# Editing a minibinder against a Desulfatibacillum phasin

The target, a phasin protein from Desulfatibacillum or possibly one domain of it: MGNANQLNPQVNNALGVARDFTMCAKVVMVEGQGKAYQSAAQSVAIAVQDATDYLRNISTAAATAQGVAMAKILENVAEAGDYEPVFDKAKSMVEAAATLLTTVGNNGKTALSGFEPGNS

The starting binder, 64 residues long: SELDRAIRNMERLKAEFEKGAGLDFEEAKRLIREIIEILKEQDSPVFKEMEELFRILLRIVERQ

Predicted structure:
Amino acid sequence: MGNANQLNPQVNNALGVARDFTMCAKVVMVEGQGKAYQSAAQSVAIAVQDATDYLRNISTAAATAQGVAMAKILENVAEAGDYEPVFDKAKSMVEAAATLLTTVGNNGKTALSGFEPGNS
Amino acid sequence: SELDRAIRNMERLKAEFEKGAGLDFEEAKRLIREIIEILKEQDSPVFKEMEELFRILLRIVERQ
């Protein structure tokens, strides 16, 4: 029961055929919601991982440039002021990357709240 | 990947100054130029920020 032995498909999807279809659709919809949540959670995890990788790469670049600047300053401390733009740019880049990670995390939390099991 | 190559060059440069005294600044400048060239070929805002950082650094170091 629930197969396509249609009584009259245009007039009648409500009787026993509709009941069987409705019961199957309800089971599929609950499983679909679970899979949708799982897929959304995986996507959020990937986005968070990507933002984490970005922060790490930005931090590596910042540490590298700052390290070269510090090595130059240690050779001649009178030059310390000349390297201020390097430290300023490095700081702003790390701060922006950290903010992006926070934003991705917050947006992911919000997105997952719309897919919670038993919701909708 | 090209990003991995740029990151490895950054790590090599970090390792040089972490060894202690005597960063070879001619080698450092060469590595910085290579990093810039790799980053320049990428079409990404992320790599443009890194490229700008290293261009600022190189401009100051070359004034020496």

The site is a helical surface running from the target's Tyr54 to Met93. Small alanine and threonine side chains fill much of its middle, with charged residues such as Lys72, Glu75, Asp82 and Lys89 nearby. All three of the binder's helices touch it.

Every structure and binding effect here is computed, not measured. Each design edits the baseline, meaning the best binder so far, and is compared with it.

Design 1. Introducing Phe17 to His and Gln64 to Asp greatly lowers the binder's predicted affinity. In the baseline, Phe17 rests on the target's Thr64 and Gly67, and Gln64 lies against its Lys72. The variant has no reliable pose, so its contacts are unknown. Polar histidine may suit the flat surface around the glycine poorly, but either edit could be responsible. The starting binder remains the baseline.

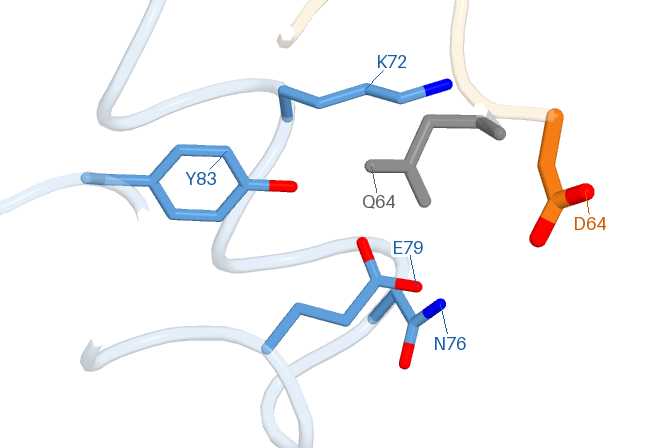
Gln64 to Asp near the target's Lys72, Asn76, Glu79 and Tyr83, with the old side chain gray, the new one orange and target residues blue. In every panel, a dashed line is a polar contact in that particular model; the description keeps to bonds found in a majority of the models.

Design 2. With Lys14 to Arg and Phe17 to Leu, the complex is predicted to bind more tightly. Arg14 keeps the lysine's contact with the target's Thr64 but leaves Ala63. Leu17 stays on the target's Gly67 and trades Thr64 for Val68, a natural hydrophobic partner for leucine. That may help, though the edits cannot be credited separately. Both enter the baseline.

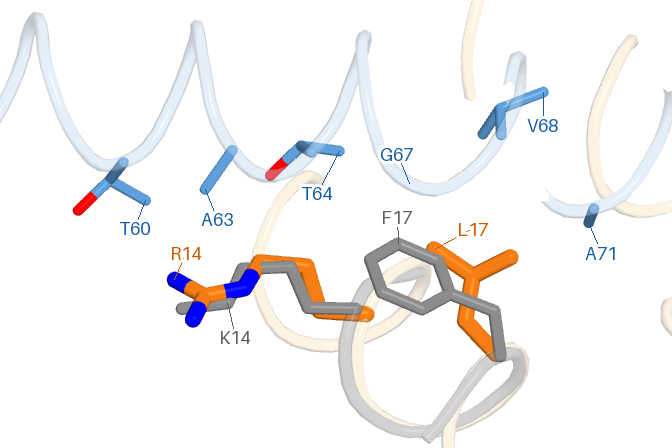
Phe17 to Leu and Lys14 to Arg beside the target's Ala63, Thr64, Gly67 and Val68.

Design 3. Val46 to Gln and Ile60 to Phe make the modelled binder stickier toward the target. Gln46 touches the target's Tyr54, as valine did. Phe60 retains the target's Asp82, Tyr83 and Pro85 as neighbours and adds a backbone hydrogen bond to Tyr83, while the binder's Arg63 gains a salt bridge to Asp82. Aromatic rings pack well against proline and tyrosine, which may contribute. Both edits are carried forward.

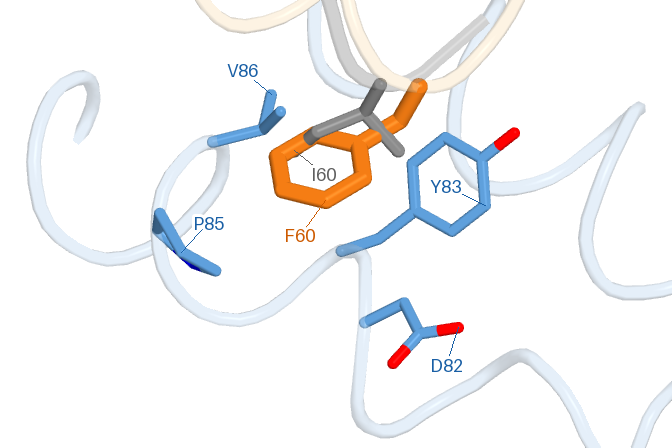
Ile60 to Phe among the target's Asp82, Tyr83, Pro85 and Val86.

Design 4. For Leu53 to Phe with Leu57 to Ile, the predicted verdict is much weaker binding. The baseline's Leu53 sits among the target's Ala61, Ala65, Lys89, Ala90 and Met93, and its Leu57 meets Ala65, Val68, Ala69 and Val86. No convincing pose emerges for the variant. Both replacements are hydrophobic, so shape is the likely problem: phenylalanine is bulkier, and isoleucine branches close to the backbone. Neither is kept.

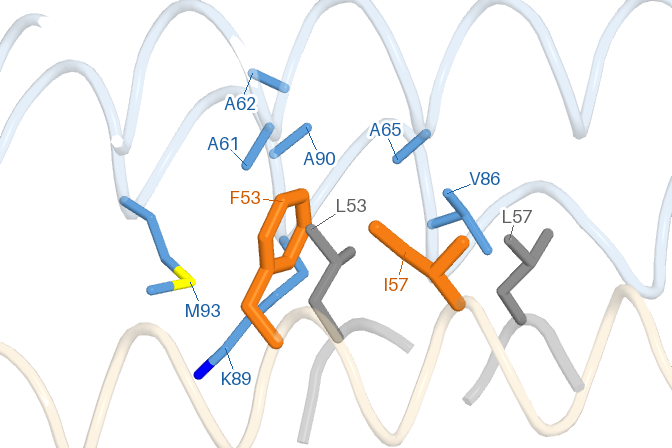
Leu53 to Phe and Leu57 to Ile facing the target's Ala61, Ala65, Val86 and Met93.

Design 5. The binder receives Gln46 to Asp and Leu57 to Phe, and a severe impairment of computed binding follows. The model cannot place it with confidence. Aspartate puts a short, charged group where glutamine met the target's Tyr54, and a rigid ring may crowd the target's Ala65 and Ala69 where leucine fitted. The baseline stands.

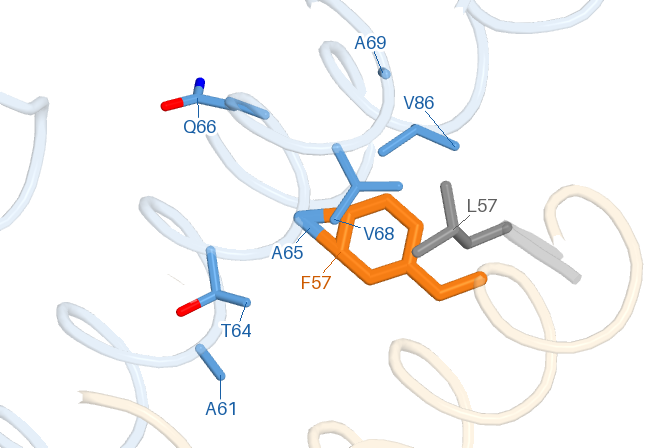
Leu57 to Phe near the target's Ala65, Val68, Ala69 and Val86.

Design 6. Introducing Phe25 to His and Phe60 to Tyr sharply lowers predicted affinity. His25 forms hydrogen bonds to the target's Lys72 and Glu75 but loses the phenylalanine's contact with Ala71. Tyr60 keeps the same neighbours without the backbone hydrogen bond to the target's Tyr83, and the binder's Leu23 shifts off the target's Val68. New hydrogen bonds need not repay lost packing, perhaps because exposed polar groups already bond well with water. Both edits are dropped.

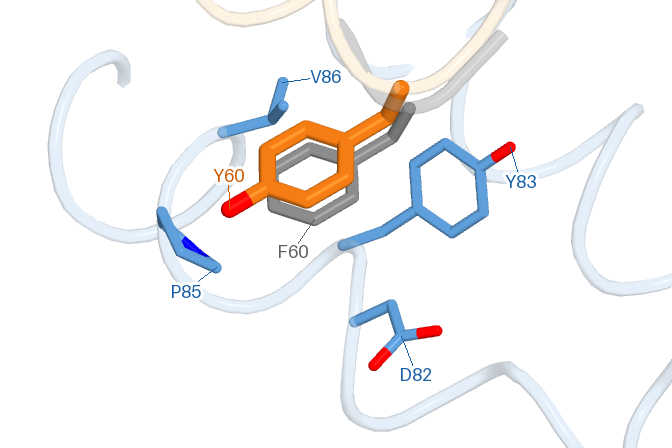
Phe60 to Tyr beside the target's Asp82, Tyr83 and Pro85.

Design 7. The complex carrying Leu13 to Trp and Glu49 to Leu is expected to bind far less tightly. Its pose is uncertain. Tryptophan may be too large for the place Leu13 holds against the target's Thr64 and Val68. Leucine also cannot reproduce Glu49's salt bridge to the target's Lys89, although this pair of edits cannot show whether that matters. The baseline is unchanged.

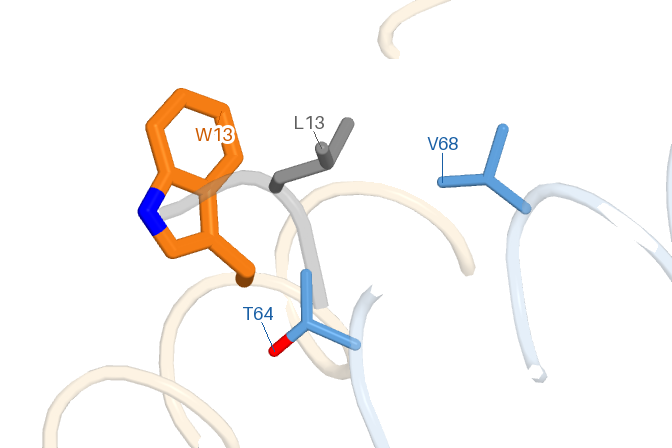
Leu13 to Trp by the target's Thr64 and Val68, with the variant laid onto the earlier design's pose.

Design 8. Met10 to His and Phe60 to Val leave the binder much less sticky in the prediction, with no dependable pose. Flexible, nonpolar Met10 lies across the target's Thr60, Ala61 and Thr64, a surface that a polar ring may follow poorly. Valine probably covers less of the target's Tyr83 and Pro85 than phenylalanine does. Neither edit goes forward.

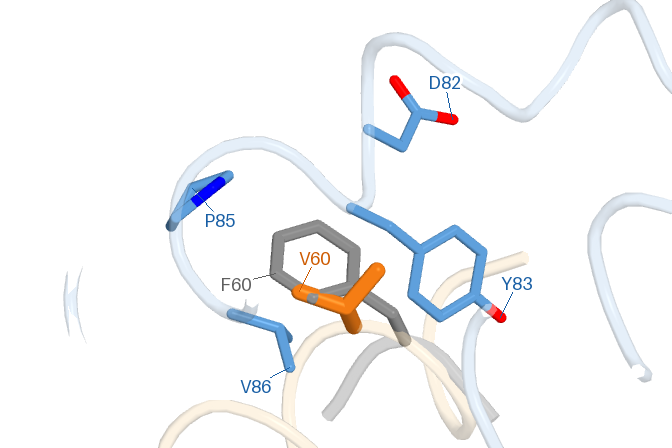
Phe60 to Val opposite the target's Asp82, Tyr83, Pro85 and Val86.

Design 9. For Met50 to Leu with Leu53 to Ala, modelled binding is greatly worsened. There is no trustworthy complex to inspect. Alanine probably leaves a gap where Leu53 reached between the target's Ala61 and Met93. Branched leucine may also fit less well than methionine against the target's Asn57, Ile58 and Ala61. The baseline stays.

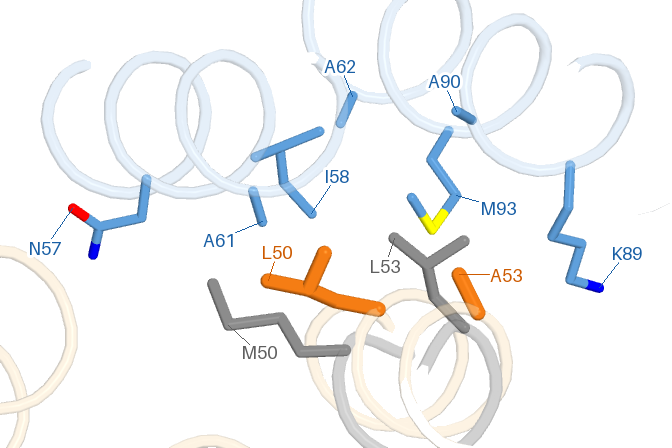
Leu53 to Ala and Met50 to Leu near the target's Asn57, Ile58, Ala61 and Met93.

Design 10. The binder is changed by Leu3 to Ile and Glu49 to Lys, with essentially no net effect on predicted binding. Position 3 only grazes the target's Asn57 in either form. Lys49 loses the salt bridge to the target's Lys89 but still lies against Met93. That bridge therefore looks dispensable, perhaps because the binder's Glu52 also pairs with Lys89, which makes Trp13 the likelier problem in design 7. The edits are not adopted.

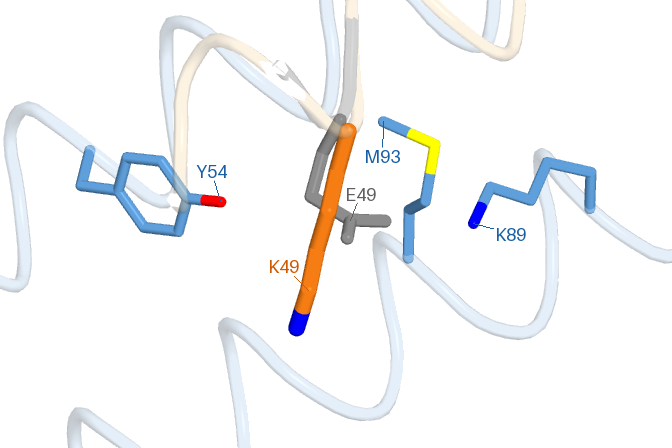
Glu49 to Lys near the target's Tyr54, Lys89 and Met93.

Design 11. Introducing Gln46 to Glu and Leu57 to His cuts predicted affinity drastically. The variant finds no clear pose. Histidine would put a polar ring among the target's nonpolar Ala65, Val68, Ala69 and Val86, probably a costly burial. Glutamate adds a charge beside the target's Tyr54, and its share of the loss is unknown. Both are discarded.

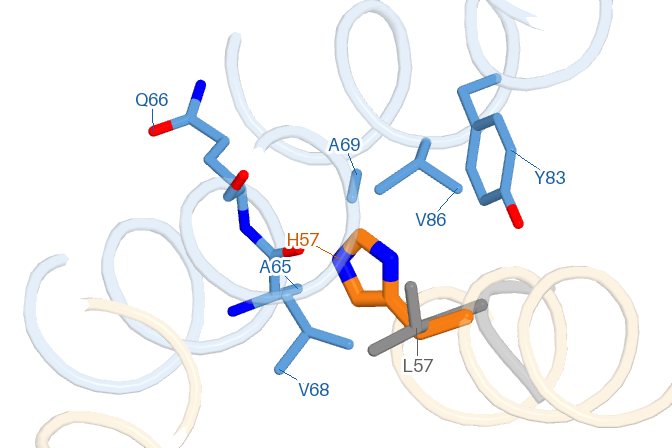
Leu57 to His among the target's Ala65, Val68, Ala69 and Val86, with the variant laid onto the earlier design's pose.

Design 12. With Phe25 to Met and Leu57 to Val, the computed complex binds less tightly. Met25 retains the target's Lys72 but loses Ala71 and Glu75, and the shorter Val57 no longer reaches Ala69. The binder's Leu23 also leaves the target's Val68 and Ala71. New contacts from the binder's Ile32 and Val61 apparently do not compensate for the thinner coverage, and the baseline holds.

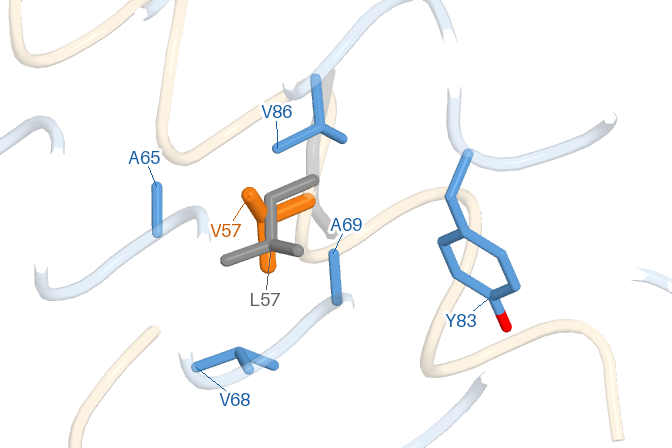
Leu57 to Val facing the target's Ala65, Val68, Ala69 and Val86.

Design 13. Arg14 to Lys and Gln46 to Phe render the binder far less sticky, as modelled. The restored Lys14 touches the target's Ala63 instead of Thr64, and Phe46 meets Tyr54 as glutamine did. The binder's Ile7 loses the target's Thr60, while its Met10 gains a backbone hydrogen bond to Thr64. These modest shifts do not explain so large a drop. Arg14 and Gln46 stay.

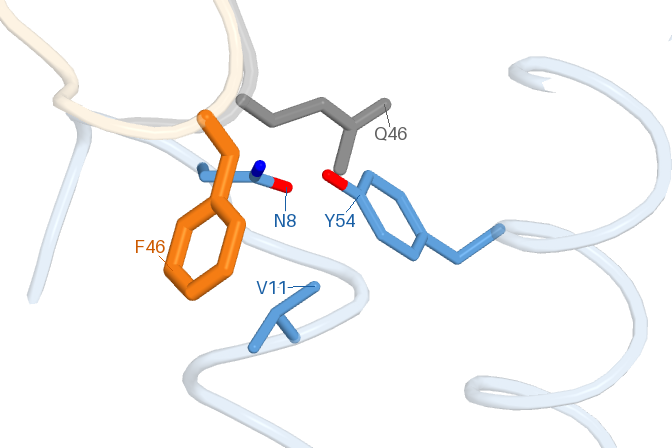
Gln46 to Phe near the target's Asn8, Val11 and Tyr54, with the old binder laid onto the new pose.

Design 14. For Ile7 to Leu with Phe25 to Trp, the verdict is improved predicted binding. Leu7 keeps the target's Thr60 and leaves Asn57. Trp25 retains the target's Ala71, Lys72 and Glu75, extends to Val68 and forms a hydrogen bond to Glu75. The binder's Arg14 gains a hydrogen bond to the target's Thr64, although its Leu23 loses Val68 and Ala71. Tryptophan offers both a broad nonpolar face and a hydrogen-bond donor, a plausible advantage over histidine and methionine, but Leu7 may contribute too. Both join the baseline.

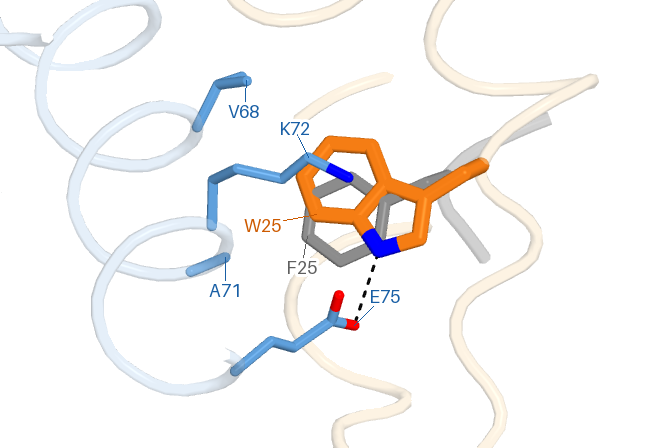
Phe25 to Trp against the target's Val68, Ala71, Lys72 and Glu75.

Design 15. The binder takes Leu53 to Tyr and Leu57 to Phe, and predicted binding is heavily impaired. No credible pose results. Both leucines pack against the target's Ala65, and larger rings there could hold the binder's third helix away from the surface. The leucines are retained.

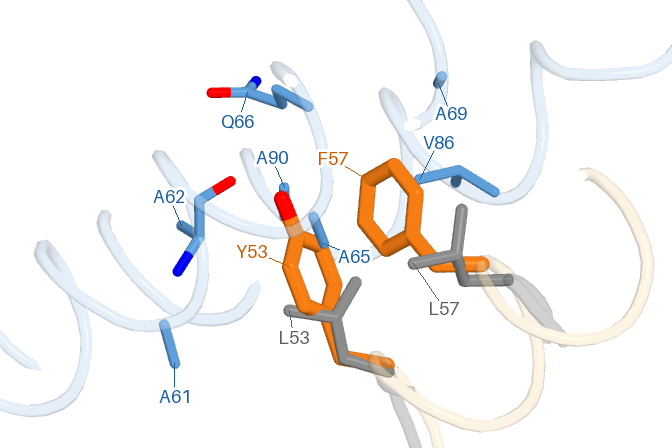
Leu53 to Tyr and Leu57 to Phe near the target's Ala61, Ala65, Ala69 and Ala90, with the variant laid onto the earlier design's pose.

Design 16. Introducing Trp25 to Lys and Met50 to Ile lowers expected affinity steeply, and the binder cannot be placed reliably. Lysine removes the broad ring and brings a positive charge near the target's Lys72. Isoleucine, like leucine earlier, may lack the flexibility methionine uses against the target's Asn57, Ile58 and Ala61. Neither edit is kept.

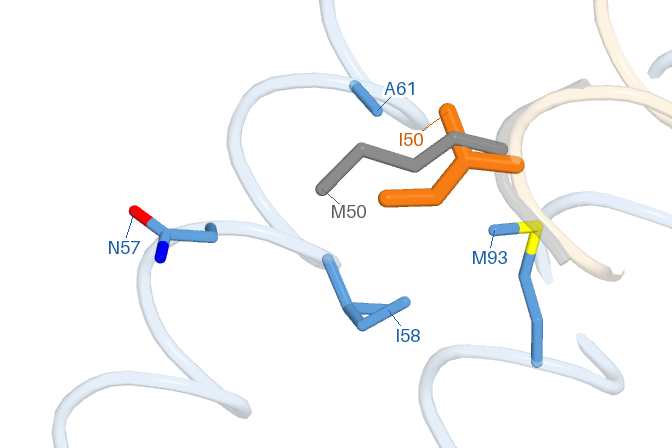
Met50 to Ile beside the target's Asn57, Ile58, Ala61 and Met93.

The best binder overall is design 14, which has a confidently modelled interface and is predicted to bind far better than the start. It carries Ile7 to Leu, Lys14 to Arg, Phe17 to Leu, Phe25 to Trp, Val46 to Gln and Ile60 to Phe.

Its sequence: SELDRALRNMERLRAELEKGAGLDWEEAKRLIREIIEILKEQDSPQFKEMEELFRILLRFVERQ

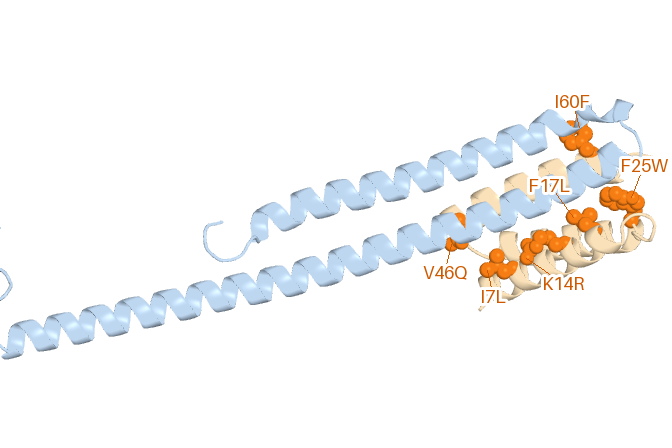
The whole final complex, with the target pale blue, the binder pale orange and side chains that differ from the start as orange spheres.

Because the edits come in pairs, preferences at single positions remain inferences. The predictions favor a closely fitted nonpolar centre, with the binder's Met50, Leu53, Phe54 and Leu57 over the target's alanine-rich surface, and Met10, Leu13 and Leu17 along the target's Ala61 to Val68. Around that centre they favor large aromatics: Trp25 across the target's Val68 to Glu75, and Phe60 against its Tyr83 and Pro85.

For polar contacts, they favor Arg14 at the target's Thr64 and neutral Gln46, which in the final model touches the target's Tyr54 and forms a hydrogen bond to Asn57. The binder's Glu52 and Arg63 pair with the target's Lys89 and Asp82, while positions 3 and 49 appear tolerant. The predictions argue against histidine in place of nonpolar contacts, extra bulk at 13, branching at 50, smaller side chains at 25 or 60, and changing the size or shape of the leucines at 53 and 57.